Side-chain changes in a minibinder against bacterial thioredoxin

An exposed tryptophan, just ahead of the catalytic cysteines, is the landmark of this site on bacterial thioredoxin, a small protein that reduces disulfide bonds. Near it lie a short helical stretch bearing two methionines and a loop with accessible backbone groups. The structures and binding effects described here are a prediction model's estimates, and none has been measured.

Target sequence: MEVKVHDGNFETEVLDASIPVLVDFYADWCGPCKMMAPAIGELAEEYEGRVKVCKCNVDESMNTAMRYRVQSIPMLCIFKNGEVVFSTVGVTGKEELAARMDAAL

Starting binder, 67 residues: DSSSDEIKRLKRTYRRLFKSIMSWIKEKIKEADDDGDDDAVEALEEMYEESLRLYVKIMRELDALEN

Backbone model:
């Protein structure tokens, strides 16, 4: 199950997590973001307990967007031990994301 | 120091400004989408991303000047 994160809980839910975290930076109006949503949901179920899957609405989290240089959406980041170990901008396929999530394990 | 205080005020001002601009664009996207005007939606989405890029650039530059 995907976890909604924002400026108030990003540190606790993402940076302090004991397992890798995939963060989907999106906005509700973003068509390409919506295209990725089903694949992200599938990955959240497939990686439950191994990789935490979060979503971060940039309209509601402008401090977080600034901190991680979120300048175009969708943007996906994988965090491990509080650090970004992978990032990509634009629509990214489920298989590529899965490979990057596996590499973070 | 007073320079640091001025930078903090600029950061607050720019944050308010960009929140307002991006909120307006978001409302215009919703209106264009409701009208089925796909070309307008695309153009407005690009405007939103340009605003976001500028916000991030300006705020990180102000952070650097503060430190």
């Amino acid at each position: 199950m995907e976890v909604k994160v924002h400026d108030g809980n990003f540190e606790t839910e993402v940076l302090d997590a004991s397992i890798p975290v995939l963060v989907d930076f999106y906005a509700d109006w973003c068509g390409p973001c919506k295209m990725m949503a089903p694949a992200i949901g599938e990955l959240a179920e497939e990686y439950e307990g191994r990789v935490k899957v979060c979503k971060c609405n940039v309209d509601e989290s402008m401090n977080t967007a600034m901190r991680y240089r979120v300048q175009s959406i969708p943007m996906l980041c994988i965090f491990k031990n509080g650090e970004v170990v992978f990032s990509t901008v634009g629509v990214t396929g489920k298989e590529e994301l899965a490979a990057r999530m596996d590499a973070a394990l | 120091d007073s320079s640091s205080d001025e930078i903090k005020r600029l950061k607050r001002t720019y944050r308010r400004l960009f929140k307002s601009i991006m909120s307006w664009i978001k409302e215009k996207i919703k209106e264009a989408d409701d009208d089925g005007d796909d070309d307008a939606v695309e153009a407005l989405e690009e405007m939103y991303e340009e605003s976001l890029r500028l916000y991030v650039k300006i705020m990180r530059e102000l952070d650097a000047l503060e430190n």

The binder meets the target with two helices. The first faces target Trp29, Asp59 and Met62, while the second runs from Trp29 along the loop from Arg69 to Ile73 and reaches Met66. Every change is made in the binder, on the running best.

Trial 1 combines p.Tyr48Ala, p.Glu49Gln, p.Arg53Glu and p.Met59Leu, for a large predicted gain. Ala48 gives up the tyrosine's hydrogen bond to target Asp59 but still touches Trp29. Gln49 trades target Ser72 for Trp29 and keeps a hydrogen bond to the Ile73 backbone. Glu53 stays against target Gln71, and Leu59 reaches Met62 as well as Met66. Removing the bulky tyrosine may let the first helix settle, since binder Phe18 now meets Asp59 and Met62, but no change is tested alone. All four carry forward.

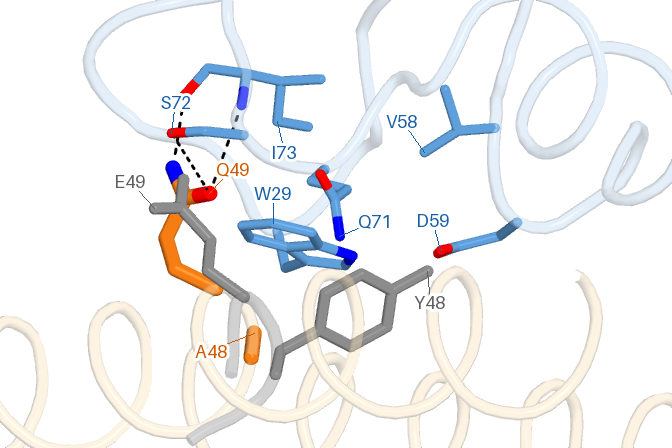
Binder p.Glu49Gln and p.Tyr48Ala near target Trp29, Asp59 and Ile73, with old side chains gray, new ones orange and target residues blue. In every panel, a dashed line is a polar contact in that particular model; a bond that most other predictions lack is treated as absent in the text.

In trial 2, with p.Phe18His, p.Lys26Arg, p.Val56Ile and p.Asp63Glu, computed binding goes down. His18 only grazes the Asp59 and Met62 surface that phenylalanine covered, and Glu63 draws away from target Met66. Ile56 exchanges target Met62 and Arg69 for Ala65 and Met66, while Arg26 moves its salt bridge from Asp28 to Asp59. Looser packing may be responsible, and the set is dropped.

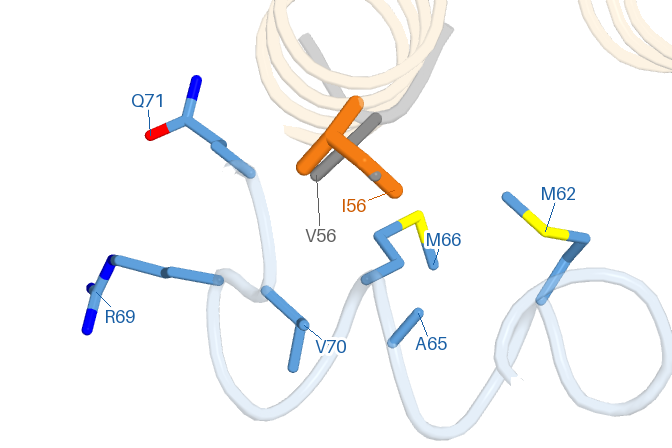
Binder p.Val56Ile beside target Met62, Ala65, Met66, Arg69 and Gln71.

Trial 3, p.Lys57Glu with p.Arg60Phe, is superior by the score. Binder Arg60 sat close to the like charge of target Arg69. Phe60 loses a hydrogen bond to the Met66 backbone but packs against both residues without that repulsion. Glu57 forms a salt bridge with Arg69, where lysine merely brushed Gln71. Together they plausibly suit this positive patch better, and both are kept.

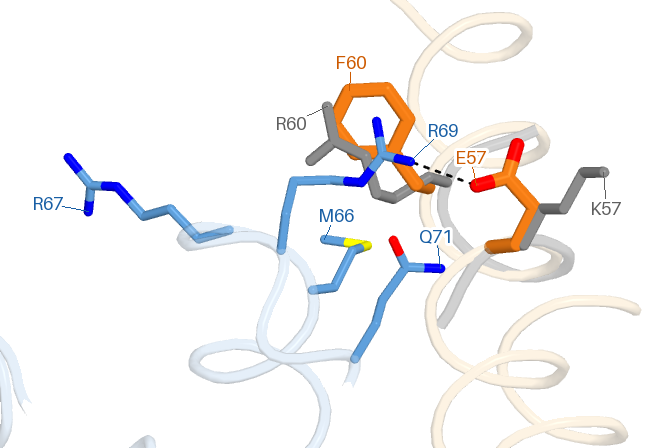
Binder p.Arg60Phe and p.Lys57Glu near target Met66, Arg69 and Gln71.

With p.Arg15Val and p.Phe18Tyr in trial 4, predicted affinity increases. Val15 still rests on target Met62, though the arginine's hydrogen bond to Asn63 is gone. Tyr18 preserves the ring's packing on Asp59 and Met62 and adds a hydrogen bond to Asp59, whose carboxylate is a natural partner for a hydroxyl. The pair joins the running best.

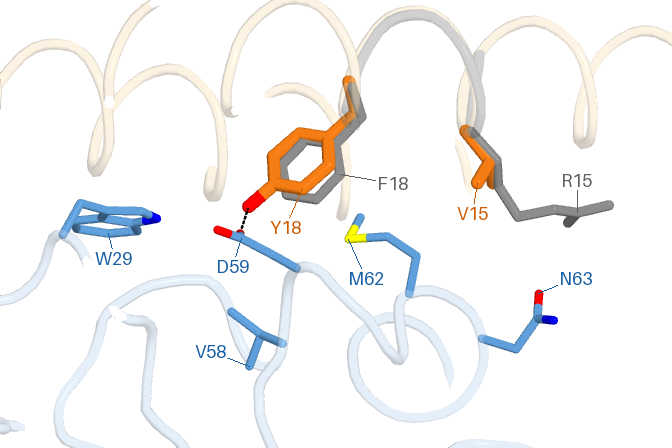
Binder p.Phe18Tyr and p.Arg15Val near target Asp59, Met62 and Asn63.

Trial 5 makes p.Gln49Met and p.Leu52Val, and the result is a predicted loss. Met49 lies against target Trp29, Ser72 and Ile73, but cannot reproduce glutamine's hydrogen bond to the Ile73 backbone. Leu52 spanned target Trp29, Val58, Gln71 and Ile73, whereas the shorter valine reaches only Trp29 and Gln71. Either deficit could matter, and neither change is retained.

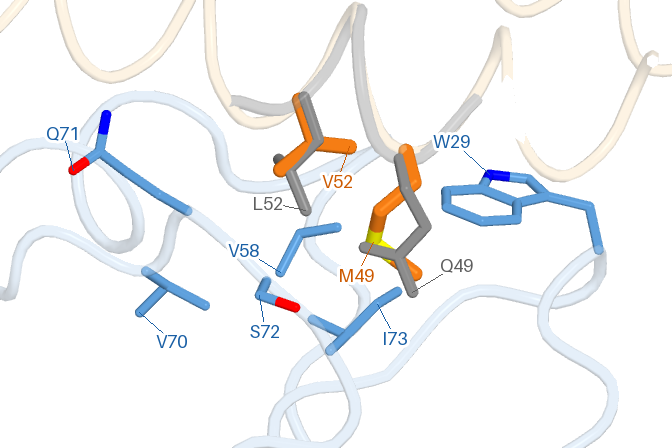
Binder p.Leu52Val and p.Gln49Met among target Trp29, Val58, Gln71, Ser72 and Ile73.

Trial 6 brings together p.Lys26Met, p.Gln49Ala, p.Leu52Phe and p.Val56Met, and is inferior by the score. Met26 adds contact with target Asp28, but Ala49 forfeits the backbone hydrogen bond and Phe52 misses Ile73. Met56 shifts from target Arg69 and Val70 toward Met62 and Met66. Binder Val15 and Tyr18 leave Met62, suggesting that the larger side chains displace the first helix. The running best stands.

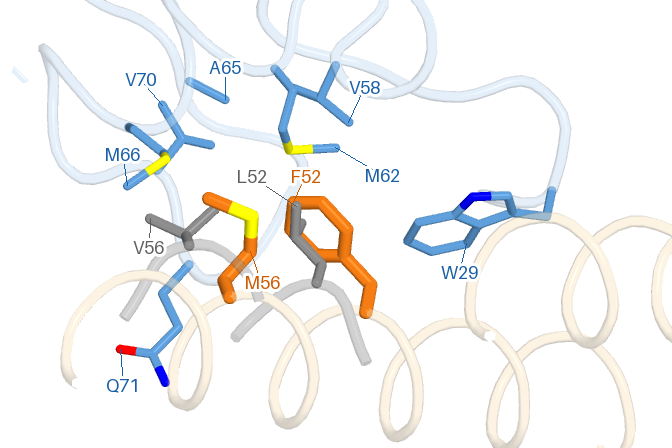
Binder p.Leu52Phe and p.Val56Met near target Trp29, Val58, Met62, Met66 and Gln71.

In trial 7, p.Glu45Gln, p.Leu52Phe, p.Leu59Met and p.Asp63Glu send computed binding sharply down. Gln45 touches target Trp29 but loses the hydrogen bond to the Gly31 backbone. Met59 lets go of Met62, and Glu63 of Met66. Phe52 reaches Met62 and Ser72, yet binder Tyr18 and Met22 no longer pack on Asp59. A wider reach at one position apparently fails to offset the losses around it, and the set is discarded.

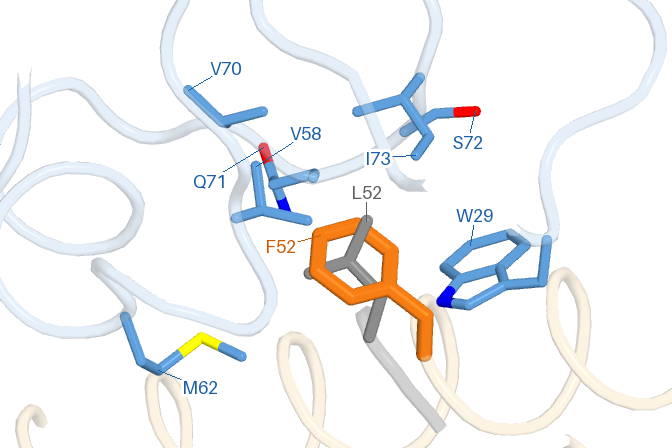
Binder p.Leu52Phe among target Trp29, Val58, Met62, Ser72 and Ile73.

Trial 8 pairs p.Leu52Tyr with p.Val56Met, at a large predicted loss. Tyr52 gains a hydrogen bond to the backbone of target Val70 but gives up Ile73, and Met56 again moves toward the target methionines. Binder Val15 loses Met62, while Tyr18 and Met22 lose their packing on Asp59. Crowding is a likely explanation, and neither change is adopted.

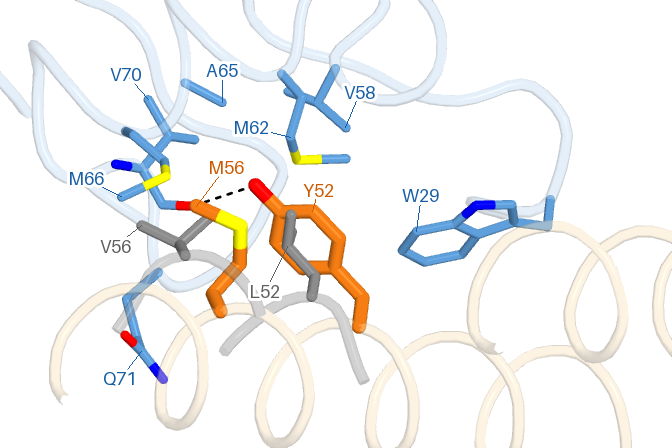
Binder p.Leu52Tyr and p.Val56Met near target Trp29, Val58, Met62, Met66 and Val70.

For trial 9, p.Ser23Ala with p.Leu52Tyr, predicted affinity decreases steeply. Position 23 has no stable contact with the target in either form, so suspicion falls mainly on Tyr52. It again bonds to the Val70 backbone and leaves Ile73, while binder Val15 and Tyr18 come off Met62. The ring seems to fit poorly even with Val56 intact. Both changes are set aside.

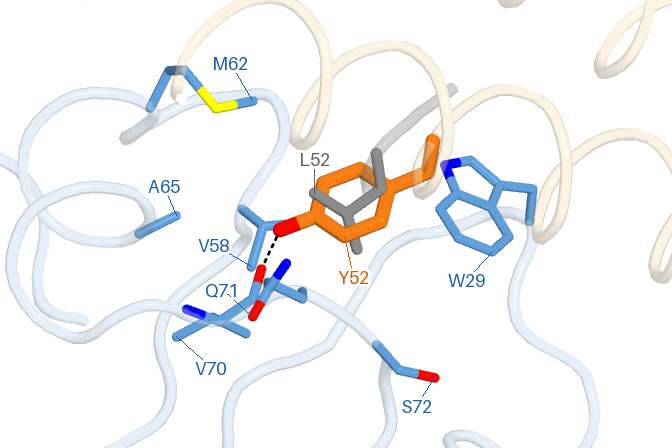
Binder p.Leu52Tyr among target Trp29, Val58, Met62, Val70 and Gln71.

Trial 10 introduces p.Lys26Arg and p.Leu52Ile, a combination predicted to be very harmful. Arg26 forms a salt bridge with target Asp59, while binder Tyr18 loses its hydrogen bond there, perhaps through competition. Ile52, like valine, misses target Val58 and Ile73. Isoleucine is the same size as leucine but branches nearer the backbone, so shape may matter as much as volume. The pair is dropped.

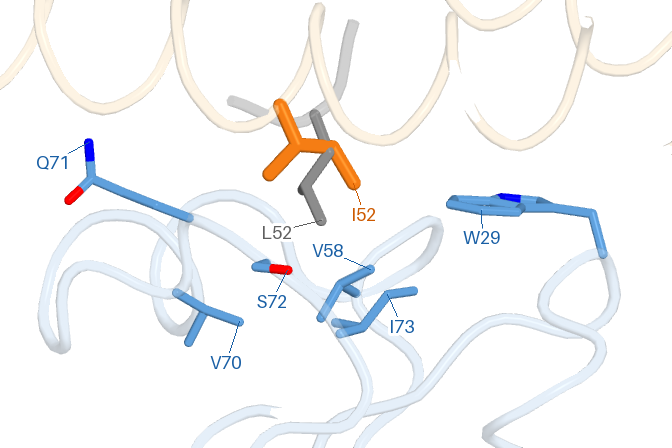
Binder p.Leu52Ile among target Trp29, Val58, Gln71 and Ile73.

Trial 11, comprising p.Val15Phe, p.Tyr18His, p.Met22Tyr and p.Gln49Trp, is far inferior by the score. The binder can no longer be placed reliably, so no new contacts explain the result. The original residues met target Met62, Asp59, Trp29 and the Ile73 backbone, and three added aromatic side chains may be too bulky for that surface. None is kept.

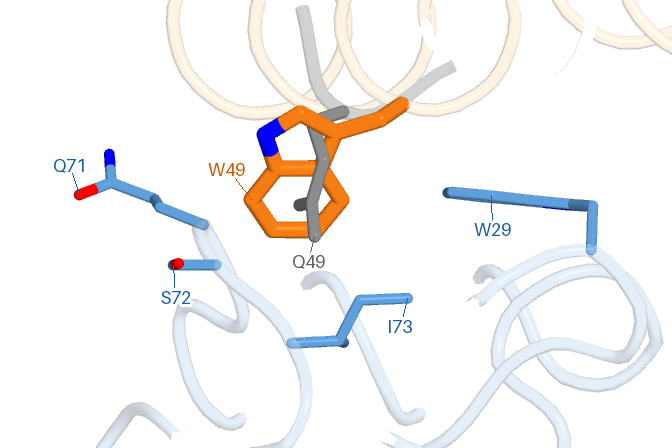
Binder p.Gln49Trp near target Trp29, Gln71, Ser72 and Ile73, in an uncertain placement.

With p.Glu45Arg, p.Glu53Arg, p.Tyr55Phe and p.Leu59Met in trial 12, computed binding drops heavily. Arg45 bonds to the backbone of target Trp29 instead of Gly31 and brings positive charge close to Lys34, a probable repulsion. Arg53 adds a backbone hydrogen bond with Gln71. Phe55 settles on target Met62, but Met59 leaves it, and binder Tyr18 disengages from Asp59. The running best is unchanged.

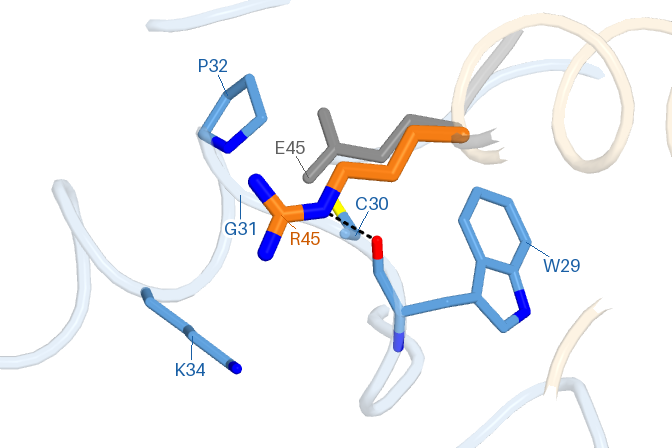
Binder p.Glu45Arg beside target Trp29, Gly31, Pro32 and Lys34.

Trial 13 tests p.Lys19Pro and p.Glu53Asp, and predicted affinity decreases markedly. Asp53 keeps the contacts with target Gln71 and adds a hydrogen bond. Lys19 hardly touched the target, but proline lacks the amide hydrogen that a helix needs. Distortion of the first helix would fit the packing lost by its neighbours Val15, Tyr18 and Met22. Neither change carries forward.

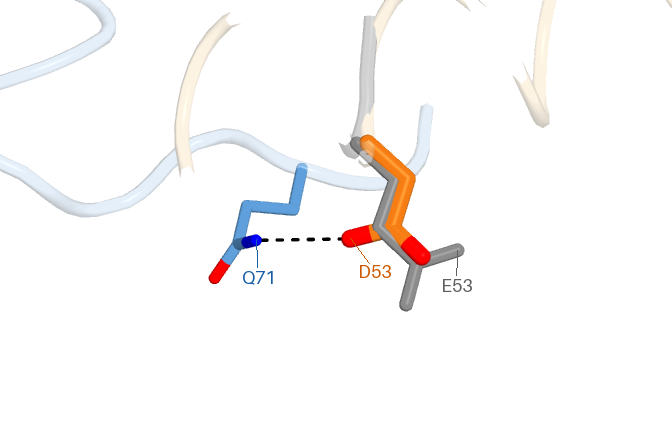
Binder p.Glu53Asp beside target Gln71.

Trial 14, p.Phe60Tyr with p.Asp63Pro, yields a large predicted loss. Tyr60 lies on target Arg69 much as phenylalanine did. Pro63 loses the aspartate's contact with Met66 and may disturb the second helix, making it the likelier cause, although the contacts alone say little about so large a drop. Both are rejected.

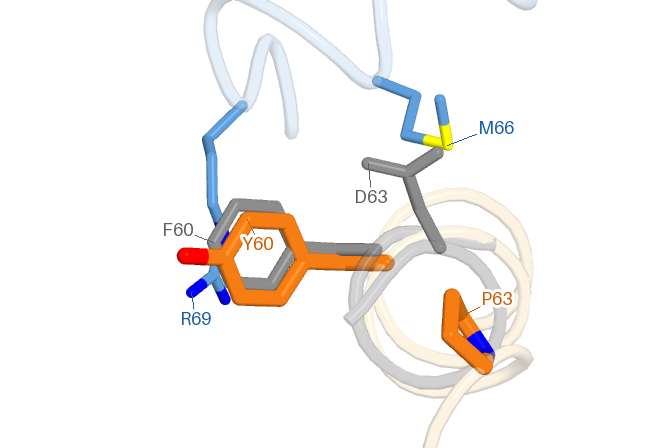
Binder p.Phe60Tyr and p.Asp63Pro near target Met66 and Arg69.

In trial 15, p.Glu45Phe, p.Leu52Val, p.Glu53Thr and p.Phe60Trp are together predicted to be strongly harmful. Phe45 covers target Trp29, Cys30 and Pro32 at the expense of the Gly31 hydrogen bond. Thr53 adds a bond to the Gln71 backbone, and Trp60 reaches Met66. Val52 again falls short of Val58 and Ile73, suggesting that extra contact at the edges does not make up for a gap in the centre. The set is not retained.

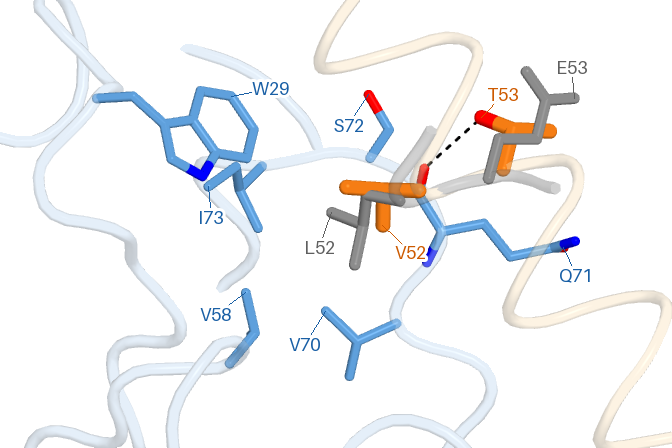
Binder p.Leu52Val and p.Glu53Thr near target Trp29, Val58, Gln71 and Ile73.

Trial 16 applies p.Tyr18Phe and p.Phe60Asp, and is much inferior by the score. Phe18 keeps its packing but cannot hydrogen bond to target Asp59. Asp60 replaces the ring's contact with Arg69 by a salt bridge, which may be worth little in so exposed a place, with binder Glu57 already offering a negative charge. Binder Val56 also loses target Ala65 and Val70. Neither change is kept.

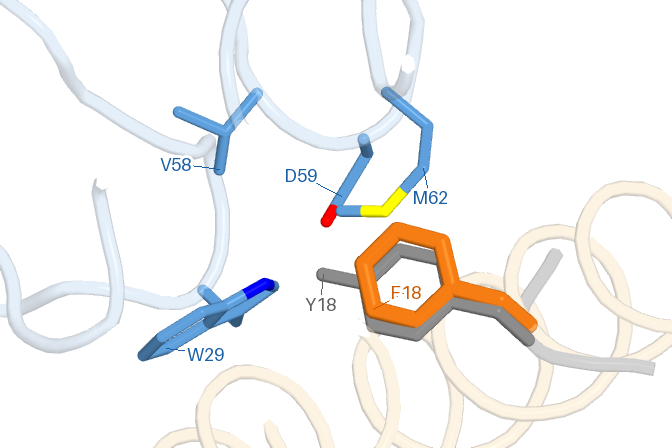
Binder p.Tyr18Phe near target Trp29, Val58, Asp59 and Met62.

The overall best is the design from trial 4, carrying p.Arg15Val, p.Phe18Tyr, p.Tyr48Ala, p.Glu49Gln, p.Arg53Glu, p.Lys57Glu, p.Met59Leu and p.Arg60Phe. It is far superior to the start by the score, and its interface is predicted with confidence.

Final sequence: DSSSDEIKRLKRTYVRLYKSIMSWIKEKIKEADDDGDDDAVEALEEMAQESLELYVEILFELDALEN

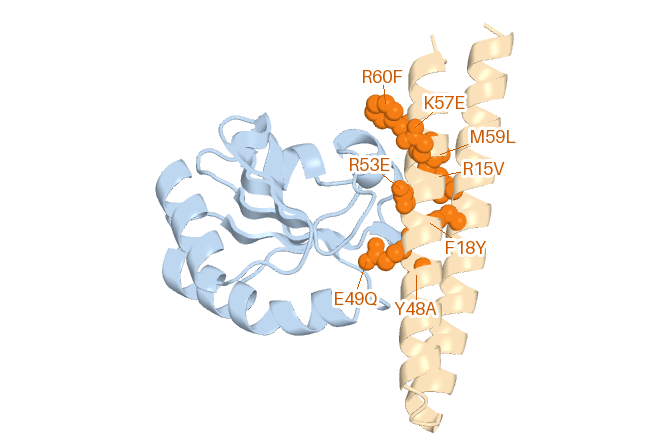
The whole final complex, with the target pale blue, the binder pale orange and side chains that differ from the start as orange spheres.

Against this target, the predictions favor a close-fitting hydrophobic centre with a few well-placed polar groups, though the role of each residue is inferred from grouped changes. Binder Leu52 spans target Trp29, Val58, Gln71 and Ile73, and every design replacing it, whether with a smaller, differently branched or aromatic residue, scores lower. Compact Val56 fits against the target loop, and Leu59 bridges Met62 and Met66, with Val15 also on Met62. Target Trp29 is surrounded by binder Met22, Lys26, Ile29, Gln49 and a small Ala48.

The favored polar groups are the Tyr18 hydroxyl for target Asp59, the Gln49 amide for the Ile73 backbone and Glu45 for the Gly31 backbone, with Glu53 against Gln71. Target Arg69 is best met by an acid at binder position 57 and a phenyl ring at 60. The predictions argue against positive charge near target Arg69 or Lys34, extra bulk at binder positions 52 and 56, proline in either contacting helix, and new contacts that come at the cost of the first helix's hold on Asp59 and Met62.